Interviewer: Let's start with what is being bound, and by what. Here are the two chains.
Target sequence: MQKLEPNAHIRGPVEFRAGDGPLVSIPQGPVQIVLAADSAVIHWHDGNAALNAAIPLADYLEHVEEGRIDGPSDAPPGA
Starting binder sequence: SSPEDQKFLNRVIKELIDIYREIKRKEKNGEITEEEKRRMIEELVNKVKEAAKERPGSEAVKIAKRFLEVIKSRL

Modelled complex:
């Protein structure tokens, strides 16, 4: 199981599309977000499963603006 | 990118998002002039310029510049 180091929270409806597949919701709660050139890569756990999704930076910004995503924060726990 | 690059990038992005959200809040409440908006956009640009001076040529700065353009397109 890949270790999750959460740095953000999903606080509202956030969906992504895996390729040409259906829209899938990311569960509310702790996630790890890694920012890349044209996307935000979101990692989370669903039970024992380690999952991830990439969304466009514009979508990420919209989610942050609407309060559906809170973060990322880079403060380490117990610094 | 490396974990150190991601930490740096996250700090820069947080600063940009904070300013962006303040601009949007003020616009929604009718509390911002064109001059004030221009000054706050200049602050966004300056944050990225400072990041570029701190880590010139880094992938983190490239990503921060892309994110800044996304922010500017929404203002």
């Amino acid at each position: 199981m890949q270790k999750l180091e959460p740095n953000a929270h999903i606080r509202g409806p956030v969906e992504f599309r895996a390729g040409d597949g259906p829209l899938v919701s990311i569960p509310q709660g702790p996630v790890q977000i890694v920012l890349a050139a044209d996307s935000a890569v979101i990692h989370w756990h669903d039970g024992n499963a380690a999952l991830n999704a990439a969304i466009p930076l514009a979508d990420y910004l919209e989610h942050v603006e609407e309060g559906r995503i809170d973060g990322p924060s880079d403060a380490p726990p117990g610094a | 990118s490396s974990p150190e690059d991601q930490k740096f990038l996250n700090r820069v992005i947080k600063e940009l998002i904070d300013i962006y959200r303040e601009i949007k809040r003020k616009e929604k409440n009718g509390e911002i002039t064109e001059e004030e908006k221009r000054r706050m956009i200049e602050e966004l640009v300056n944050k990225v310029k400072e990041a570029a001076k701190e880590r010139p040529g880094s992938e983190a700065v490239k990503i921060a510049k892309r994110f800044l353009e996304v922010i500017k397109s929404r203002l």
What is the target, and where does the binder sit?

Designer: The target is a DUF2442 domain-containing protein from Variovorax, and the binder is a 75-residue minibinder. Everything here, structures and outcomes alike, is computed; nothing has been measured. The site combines a helix carrying L57, Y60, L61, V64 and E65, a strand with I33, V34 and L35, and loops that include A36, G71, P72 and D74. It is mostly greasy, with acids at its edges. The binder meets it with its first and third helices. In each step, mutations are made to the best design so far, which I call the reference.

Interviewer: Take E59T+V70I, both on the binder's helix 3. Would you tell me how predicted binding shifts, if at all?

Designer: In the reference, E59 only grazes the target's A37, while V70 packs against L57 and A58. Binding isn't predicted to shift, and the reference stays. I70 keeps both of V70's contacts, and T59 has no lasting one. Probably I70 is similar enough in size and greasiness to do the same job.

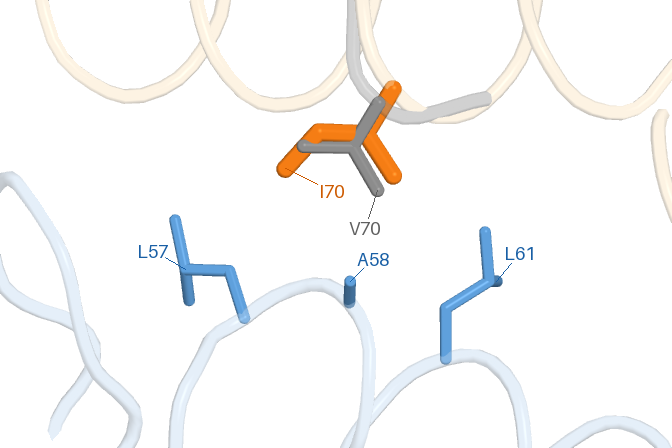
Binder mutation V70I near target residues L57, A58 and L61, with the old side chain in gray, the new one in orange and the target in blue. Throughout, dashed lines are the polar contacts of just the one model drawn; the text follows the consensus of the predictions, so the two can differ.

Interviewer: Next, Q6N+K24R on helix 1. Tell me if that compromises binding.

Designer: Q6 packs on the target's V34, and its side chain hydrogen-bonds to the backbone of L35. K24 lies against E65. No, binding is predicted to stay intact, though without a gain, so the reference is unchanged. N6 loses its target contacts, while R24 keeps E65 and adds a salt bridge to it. The new charge pairing may offset the loss at position 6, but the two effects aren't separated.

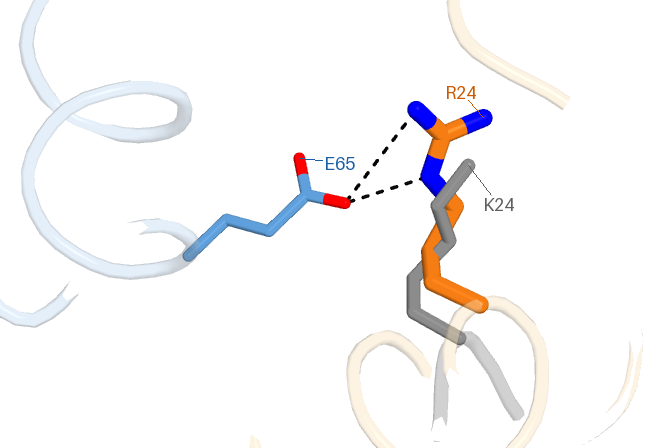
Binder mutation K24R beside target residue E65.

Interviewer: And I17V+K24P: any predicted binding benefit?

Designer: I17 packs on the target's Y60 and V64, and K24 on E65. None; it's a predicted liability, and the reference stays. V17 keeps V64 but loses Y60, and P24 scarcely meets E65. The likely reason is lost greasy surface at 17 and lost positive charge at 24, with no way to divide the blame.

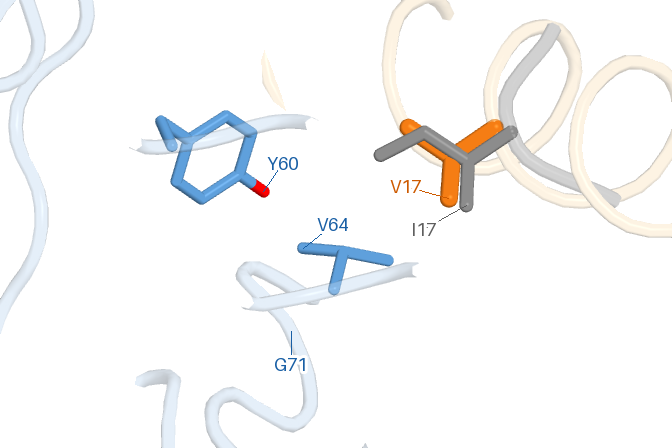
Binder mutation I17V near target residues Y60, V64 and G71.

Interviewer: Could I trouble you to assess whether Y20W+F67L makes this a better or a worse binder?

Designer: Y20, on helix 1, packs on the target's L61 and E65 and hydrogen-bonds to E65. F67, on helix 3, packs on L57 and Y60. The prediction is a worse binder, so the reference holds. W20 gains V64 but gives up the hydrogen bond; L67 swaps Y60 for L61. Nearby, N10 loses P72. Losing an aromatic ring at 67 may hurt, but the pair doesn't isolate it.

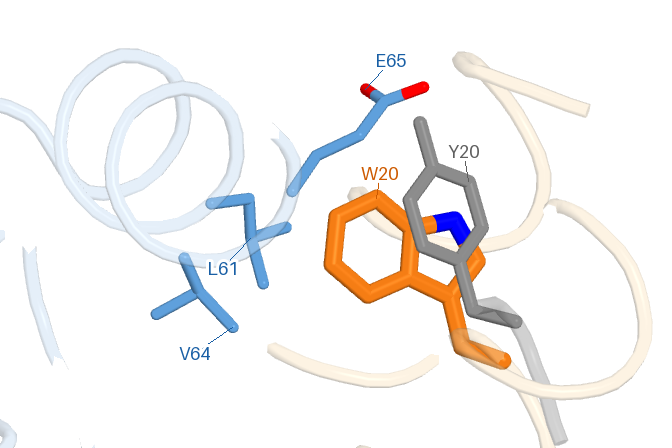
Binder mutation Y20W near target residues L61, V64 and E65.

Interviewer: Does K7R leave binding intact?

Designer: K7, early in helix 1, packs on the target's D74. Yes, predicted binding is essentially untouched, and the reference stays. R7 makes only a light contact with D74. Both side chains are positively charged, which probably explains why little changes beside an acid.

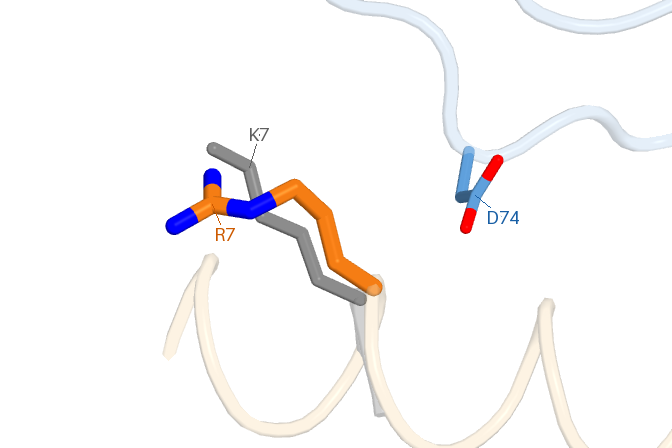
Binder mutation K7R near target residue D74.

Interviewer: Now K7P+K24L. How does predicted binding shift, if it does?

Designer: K7 still packs on D74 in the reference, and K24 on E65. It shifts downward, and the reference is kept. P7 loses D74; L24 stays against E65, and V70 loses L57. Leucine can't offer E65 an opposite charge, a plausible part of the problem, though P7 may share it.

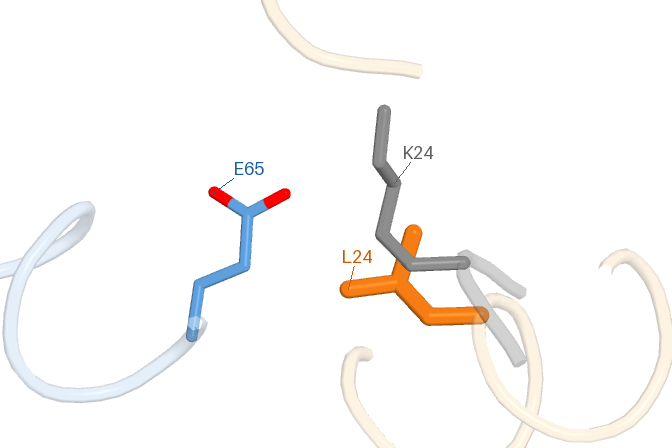
Binder mutation K24L beside target residue E65.

Interviewer: Tell me if I13V+I17A compromises binding.

Designer: Both sit on helix 1: I13 packs on the target's L35, I17 on Y60 and V64. Yes, binding is predicted to be compromised, and the reference remains. V13 holds on to L35, but A17 has no steady contact. Alanine is probably too small to fill the space at 17. I63 also loses L35, while K14 picks up the target's S73.

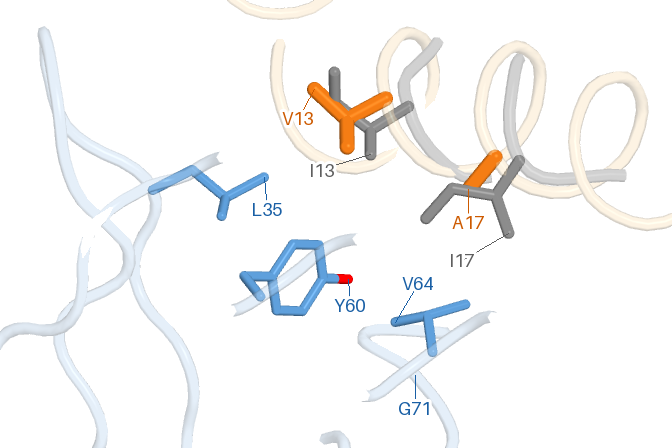
Binder mutations I13V and I17A near target residues L35, Y60, V64 and G71.

Interviewer: Any predicted benefit from K14R+F67W?

Designer: K14 has no steady target contact; F67 packs on the target's L57 and Y60. No benefit, no harm, according to the prediction, so the reference stands. W67 keeps those contacts, adds L35, and its side chain hydrogen-bonds to the backbone of A36. R14 lightly touches P72 and the target's S73. Against that, I63 loses L35 and R74 loses E62, which may cancel the gains.

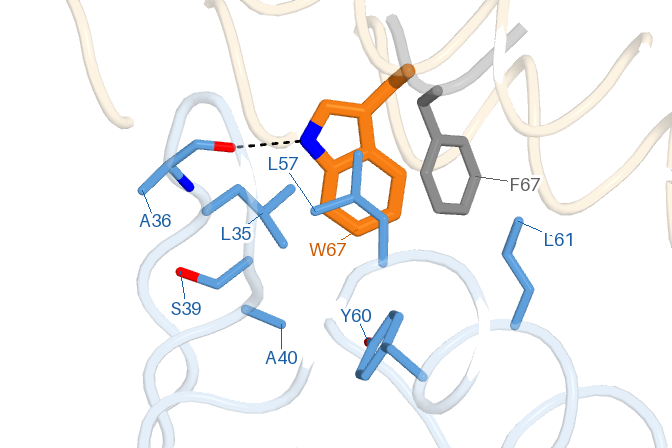
Binder mutation F67W among target residues L35, A36, S39, A40, L57, Y60 and L61.

Interviewer: Could you assess whether E59R+I71L gives a better or a worse binder?

Designer: Both are on helix 3. E59 grazes the target's A37, and I71 grazes L61. A far worse binder, by the prediction; the reference is retained. R59 finds no steady contact, whereas L71 packs on L61. Y20 loses L61, K24 loses E65 and R74 loses E62. Those losses fit the drop, but don't show which mutation causes it.

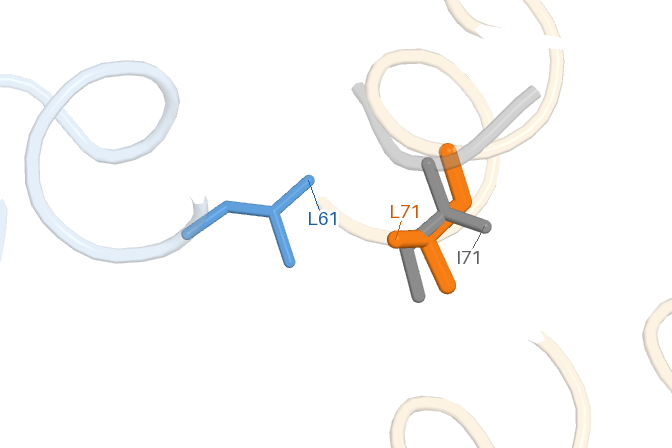
Binder mutation I71L near target residue L61.

Interviewer: Does K14R, by itself, leave binding intact?

Designer: K14 has no steady partner in the reference. Yes, it's predicted to be essentially untouched, and the reference doesn't change. R14 forms a salt bridge with the target's D70, as opposite charges can. That extra contact brings no clear predicted gain.

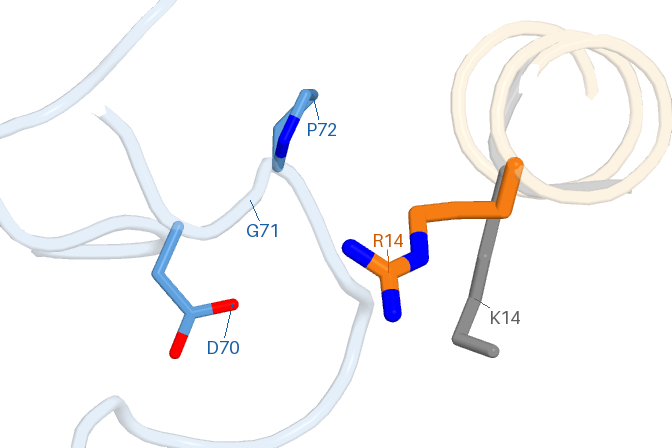
Binder mutation K14R near target residues D70, G71 and P72.

Interviewer: Then K14R+S73A, with the second mutation on the binder's helix 3. How does predicted binding shift, if at all?

Designer: Neither K14 nor the binder's S73 has a steady target contact. It shifts upward, and this pair becomes the new reference. R14 lightly touches D70, G71 and P72, while A73 still touches nothing steadily. The contacts don't explain the gain. K14R alone is roughly neutral, so S73A may matter, alone or in combination, but it isn't tested separately.

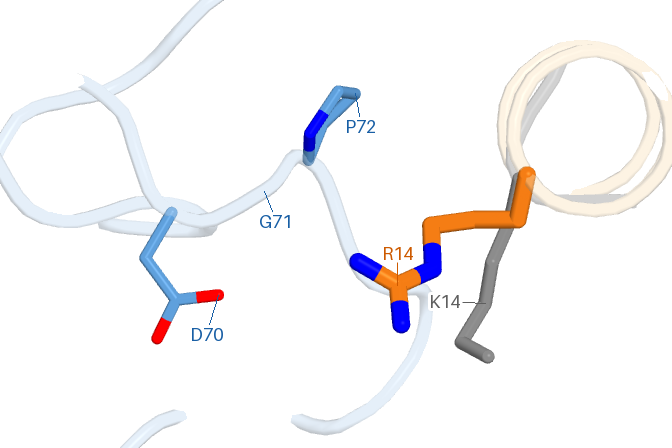
Binder mutation K14R, from the pair with S73A, near target residues D70, G71 and P72.

Interviewer: On that new reference, tell me if Q6W compromises binding.

Designer: Q6 now makes light contact with the target's I33, V34 and L35. Yes, badly: the prediction is far worse, and the reference stays. W6 packs on V34, and I71 gains L61, so the contacts alone don't account for the fall. Tryptophan's bulk may simply be too much for this spot.

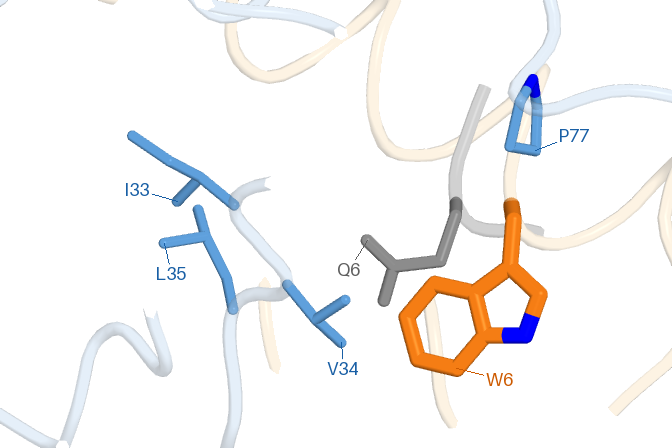
Binder mutation Q6W near target residues I33, V34, L35 and P77.

Interviewer: Any predicted binding benefit from L9K?

Designer: L9, on helix 1, lightly touches the target's L35. None; it's a predicted liability, and the reference is kept. K9's side chain hydrogen-bonds to the backbone of L35. F67 gains L35 and V70 gains L61, but I17 loses V64. A charged side chain probably suits this greasy area less well than leucine.

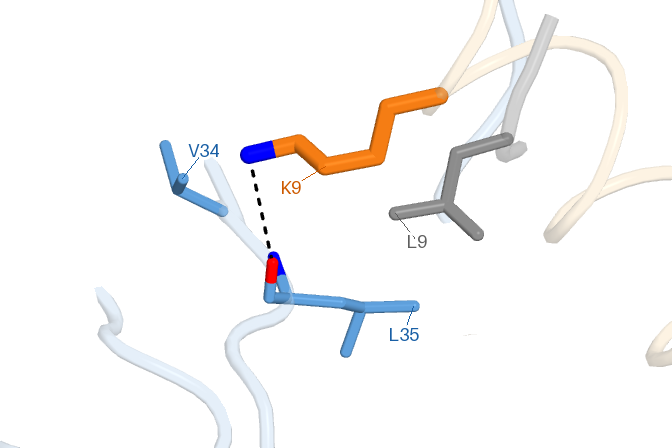
Binder mutation L9K near target residues V34 and L35.

Interviewer: Could I ask whether I17L+Y20F makes a better or a worse binder?

Designer: In the reference, I17 packs on the target's V64. Y20 packs on L61 and E65, with a hydrogen bond to E65. A better binder, the prediction says, and both mutations carry forward. L17 keeps V64; F20 keeps L61 and E65 without the hydrogen bond. I13 gains P72, F67 gains L35, and R14 forms a salt bridge with D74. The added packing may outweigh the lost polar contact, but the pair can't assign the credit.

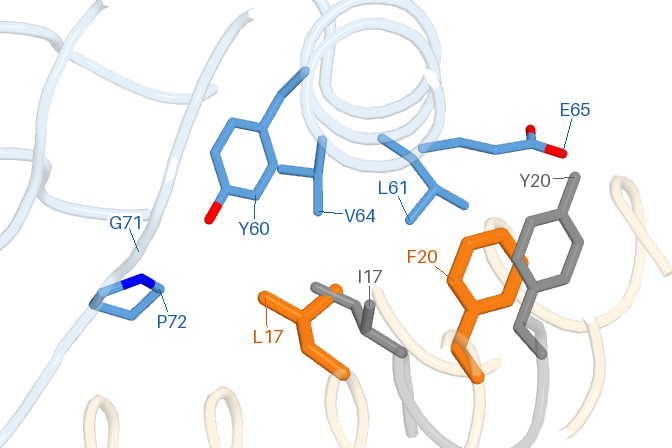
Binder mutations I17L and Y20F near target residues Y60, L61, V64, E65, G71 and P72.

Interviewer: Does F67M+V70L leave predicted binding intact?

Designer: F67 now packs on the target's L35, L57, Y60 and L61; V70 packs on L57 and A58. Yes, essentially untouched, so the reference stays. M67 loses only L35, and L70 keeps both of its contacts. Both replacements are greasy and sizeable, which likely preserves most of the packing.

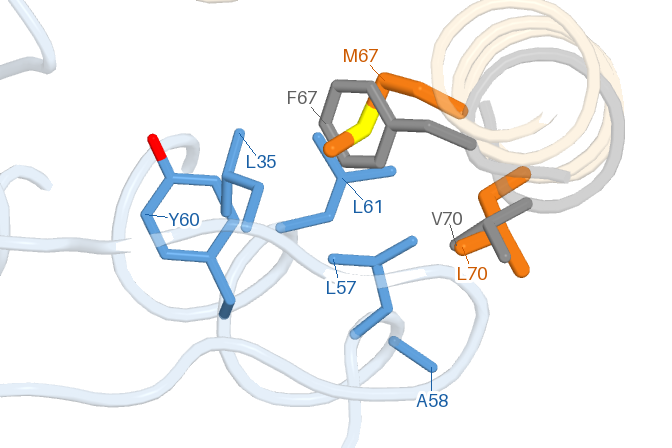
Binder mutations F67M and V70L near target residues L35, L57, A58, Y60 and L61.

Interviewer: How does predicted binding shift with N10Q+I71L, if it shifts?

Designer: N10, on helix 1, lightly touches the target's N7, I33 and P72. I71 packs on L61. It shifts sharply downward, and the reference remains. Q10 packs on P72 and its side chain hydrogen-bonds to the backbone of I33; L71 keeps L61. Elsewhere, I13 loses P72, K24 loses E65 and F67 loses L35. Those losses may outweigh the local gains, but the culprit isn't isolated.

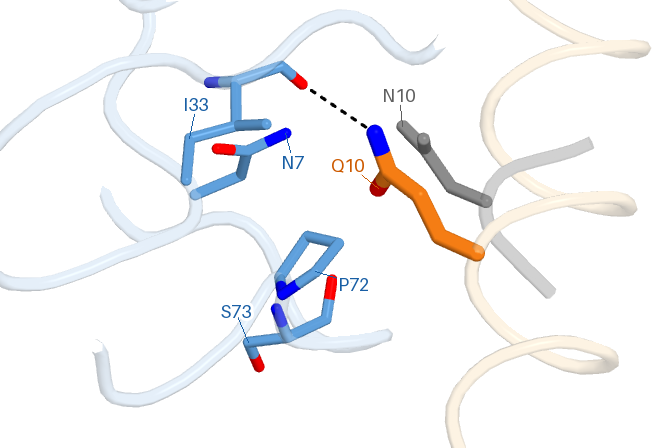
Binder mutation N10Q near target residues N7, I33, P72 and S73.

Interviewer: Tell me if R21L compromises binding.

Designer: R21, on helix 1, only brushes the target's V64. It doesn't; it's predicted to strengthen it, and L21 enters the reference. L21 packs on V64, even as R14 loses its salt bridge with D74. A greasy side chain probably suits V64 better than a charged one, and here the mutation stands alone.

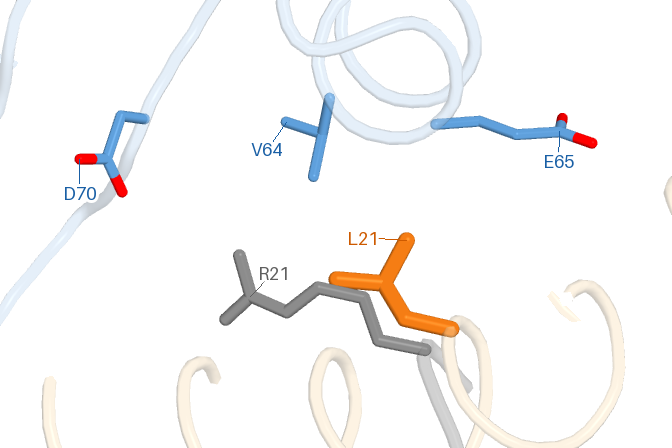
Binder mutation R21L near target residues V64, E65 and D70.

Interviewer: Any predicted benefit from I13V+F67M?

Designer: I13 packs on the target's L35 and P72, and F67 on L35, L57, Y60 and L61. No benefit, no harm in the prediction; the reference stays. V13 loses P72, and M67 keeps only L35 and Y60. L17 gains Y60, which may partly compensate.

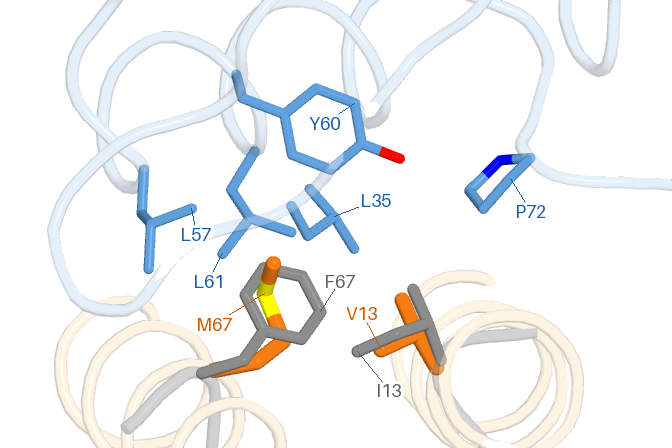
Binder mutations I13V and F67M near target residues L35, L57, Y60, L61 and P72.

Interviewer: Would K7R+F67M make a better or a worse binder?

Designer: K7 lightly touches the target's D74, while F67 has the same four partners as before. Neither; it's predicted to stay comparable, and the reference is unchanged. R7 has no steady contact, and M67 keeps L35 and Y60. V70 gains L61. Methionine's greasy bulk probably covers much of what phenylalanine does.

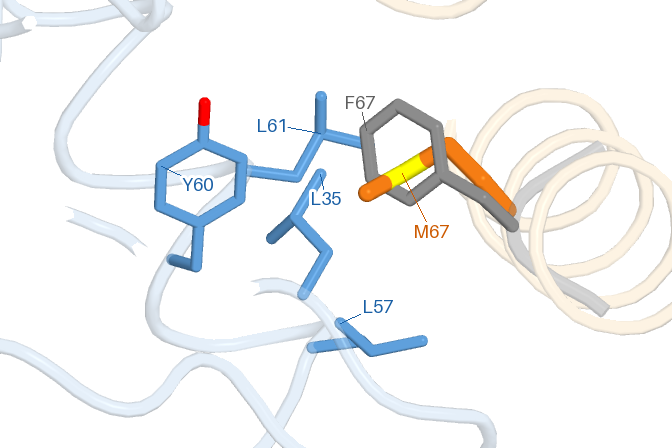
Binder mutation F67M near target residues L35, L57, Y60 and L61.

Interviewer: Which design comes out best overall?

Designer: The reference after R21L, carrying K14R, S73A, I17L, Y20F and R21L. It is predicted to be far better than the start, with a confidently modelled interface, though whether it really binds is unknown.
Final binder sequence: SSPEDQKFLNRVIRELLDIFLEIKRKEKNGEITEEEKRRMIEELVNKVKEAAKERPGSEAVKIAKRFLEVIKARL

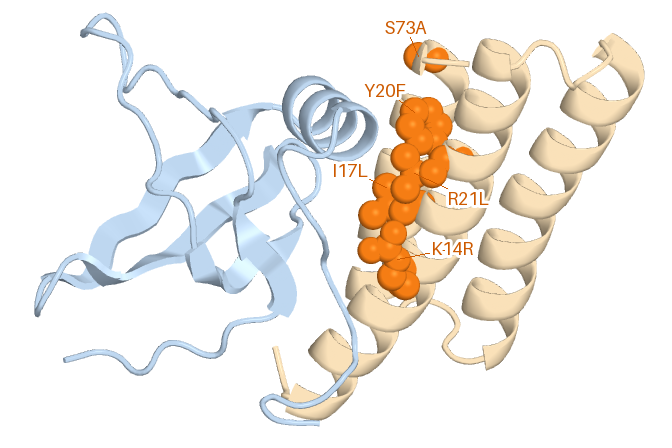
The whole final complex, with the target in pale blue, the binder in pale orange and the side chains that differ from the start as orange spheres.

Interviewer: So what does this target want from a binder?

Designer: The predictions favor a greasy core with positive charge at its rim. On helix 1, position 17 does best with leucine, although every change there comes in a pair. Position 21 is the clearest lesson: leucine against the target's V64 beats arginine. Phenylalanine works at 20 beside L61 and E65, so the tyrosine's hydrogen bond doesn't look essential. Leucine is favored over lysine at 9.

On helix 3, F67 spans L35, L57, Y60 and L61. Methionine and tryptophan look tolerable there, while leucine appears only in a losing pair. V70 accepts isoleucine or leucine against L57 and A58. I63 packs on L35 and A36, but is never varied.

At the rim, keep a positive charge at 24 to face E65; arginine is tolerated, while leucine and proline appear only in losing pairs. R74 also pairs with E65, though it too is untested. At 7, lysine and arginine are interchangeable.

Avoid tryptophan at 6, and be wary of I71L: both pairs containing it fall far, even though L71 touches L61. Don't judge by local contacts alone, either. Q6W gains packing and fares far worse, while the pair with S73A improves without a contact to explain it.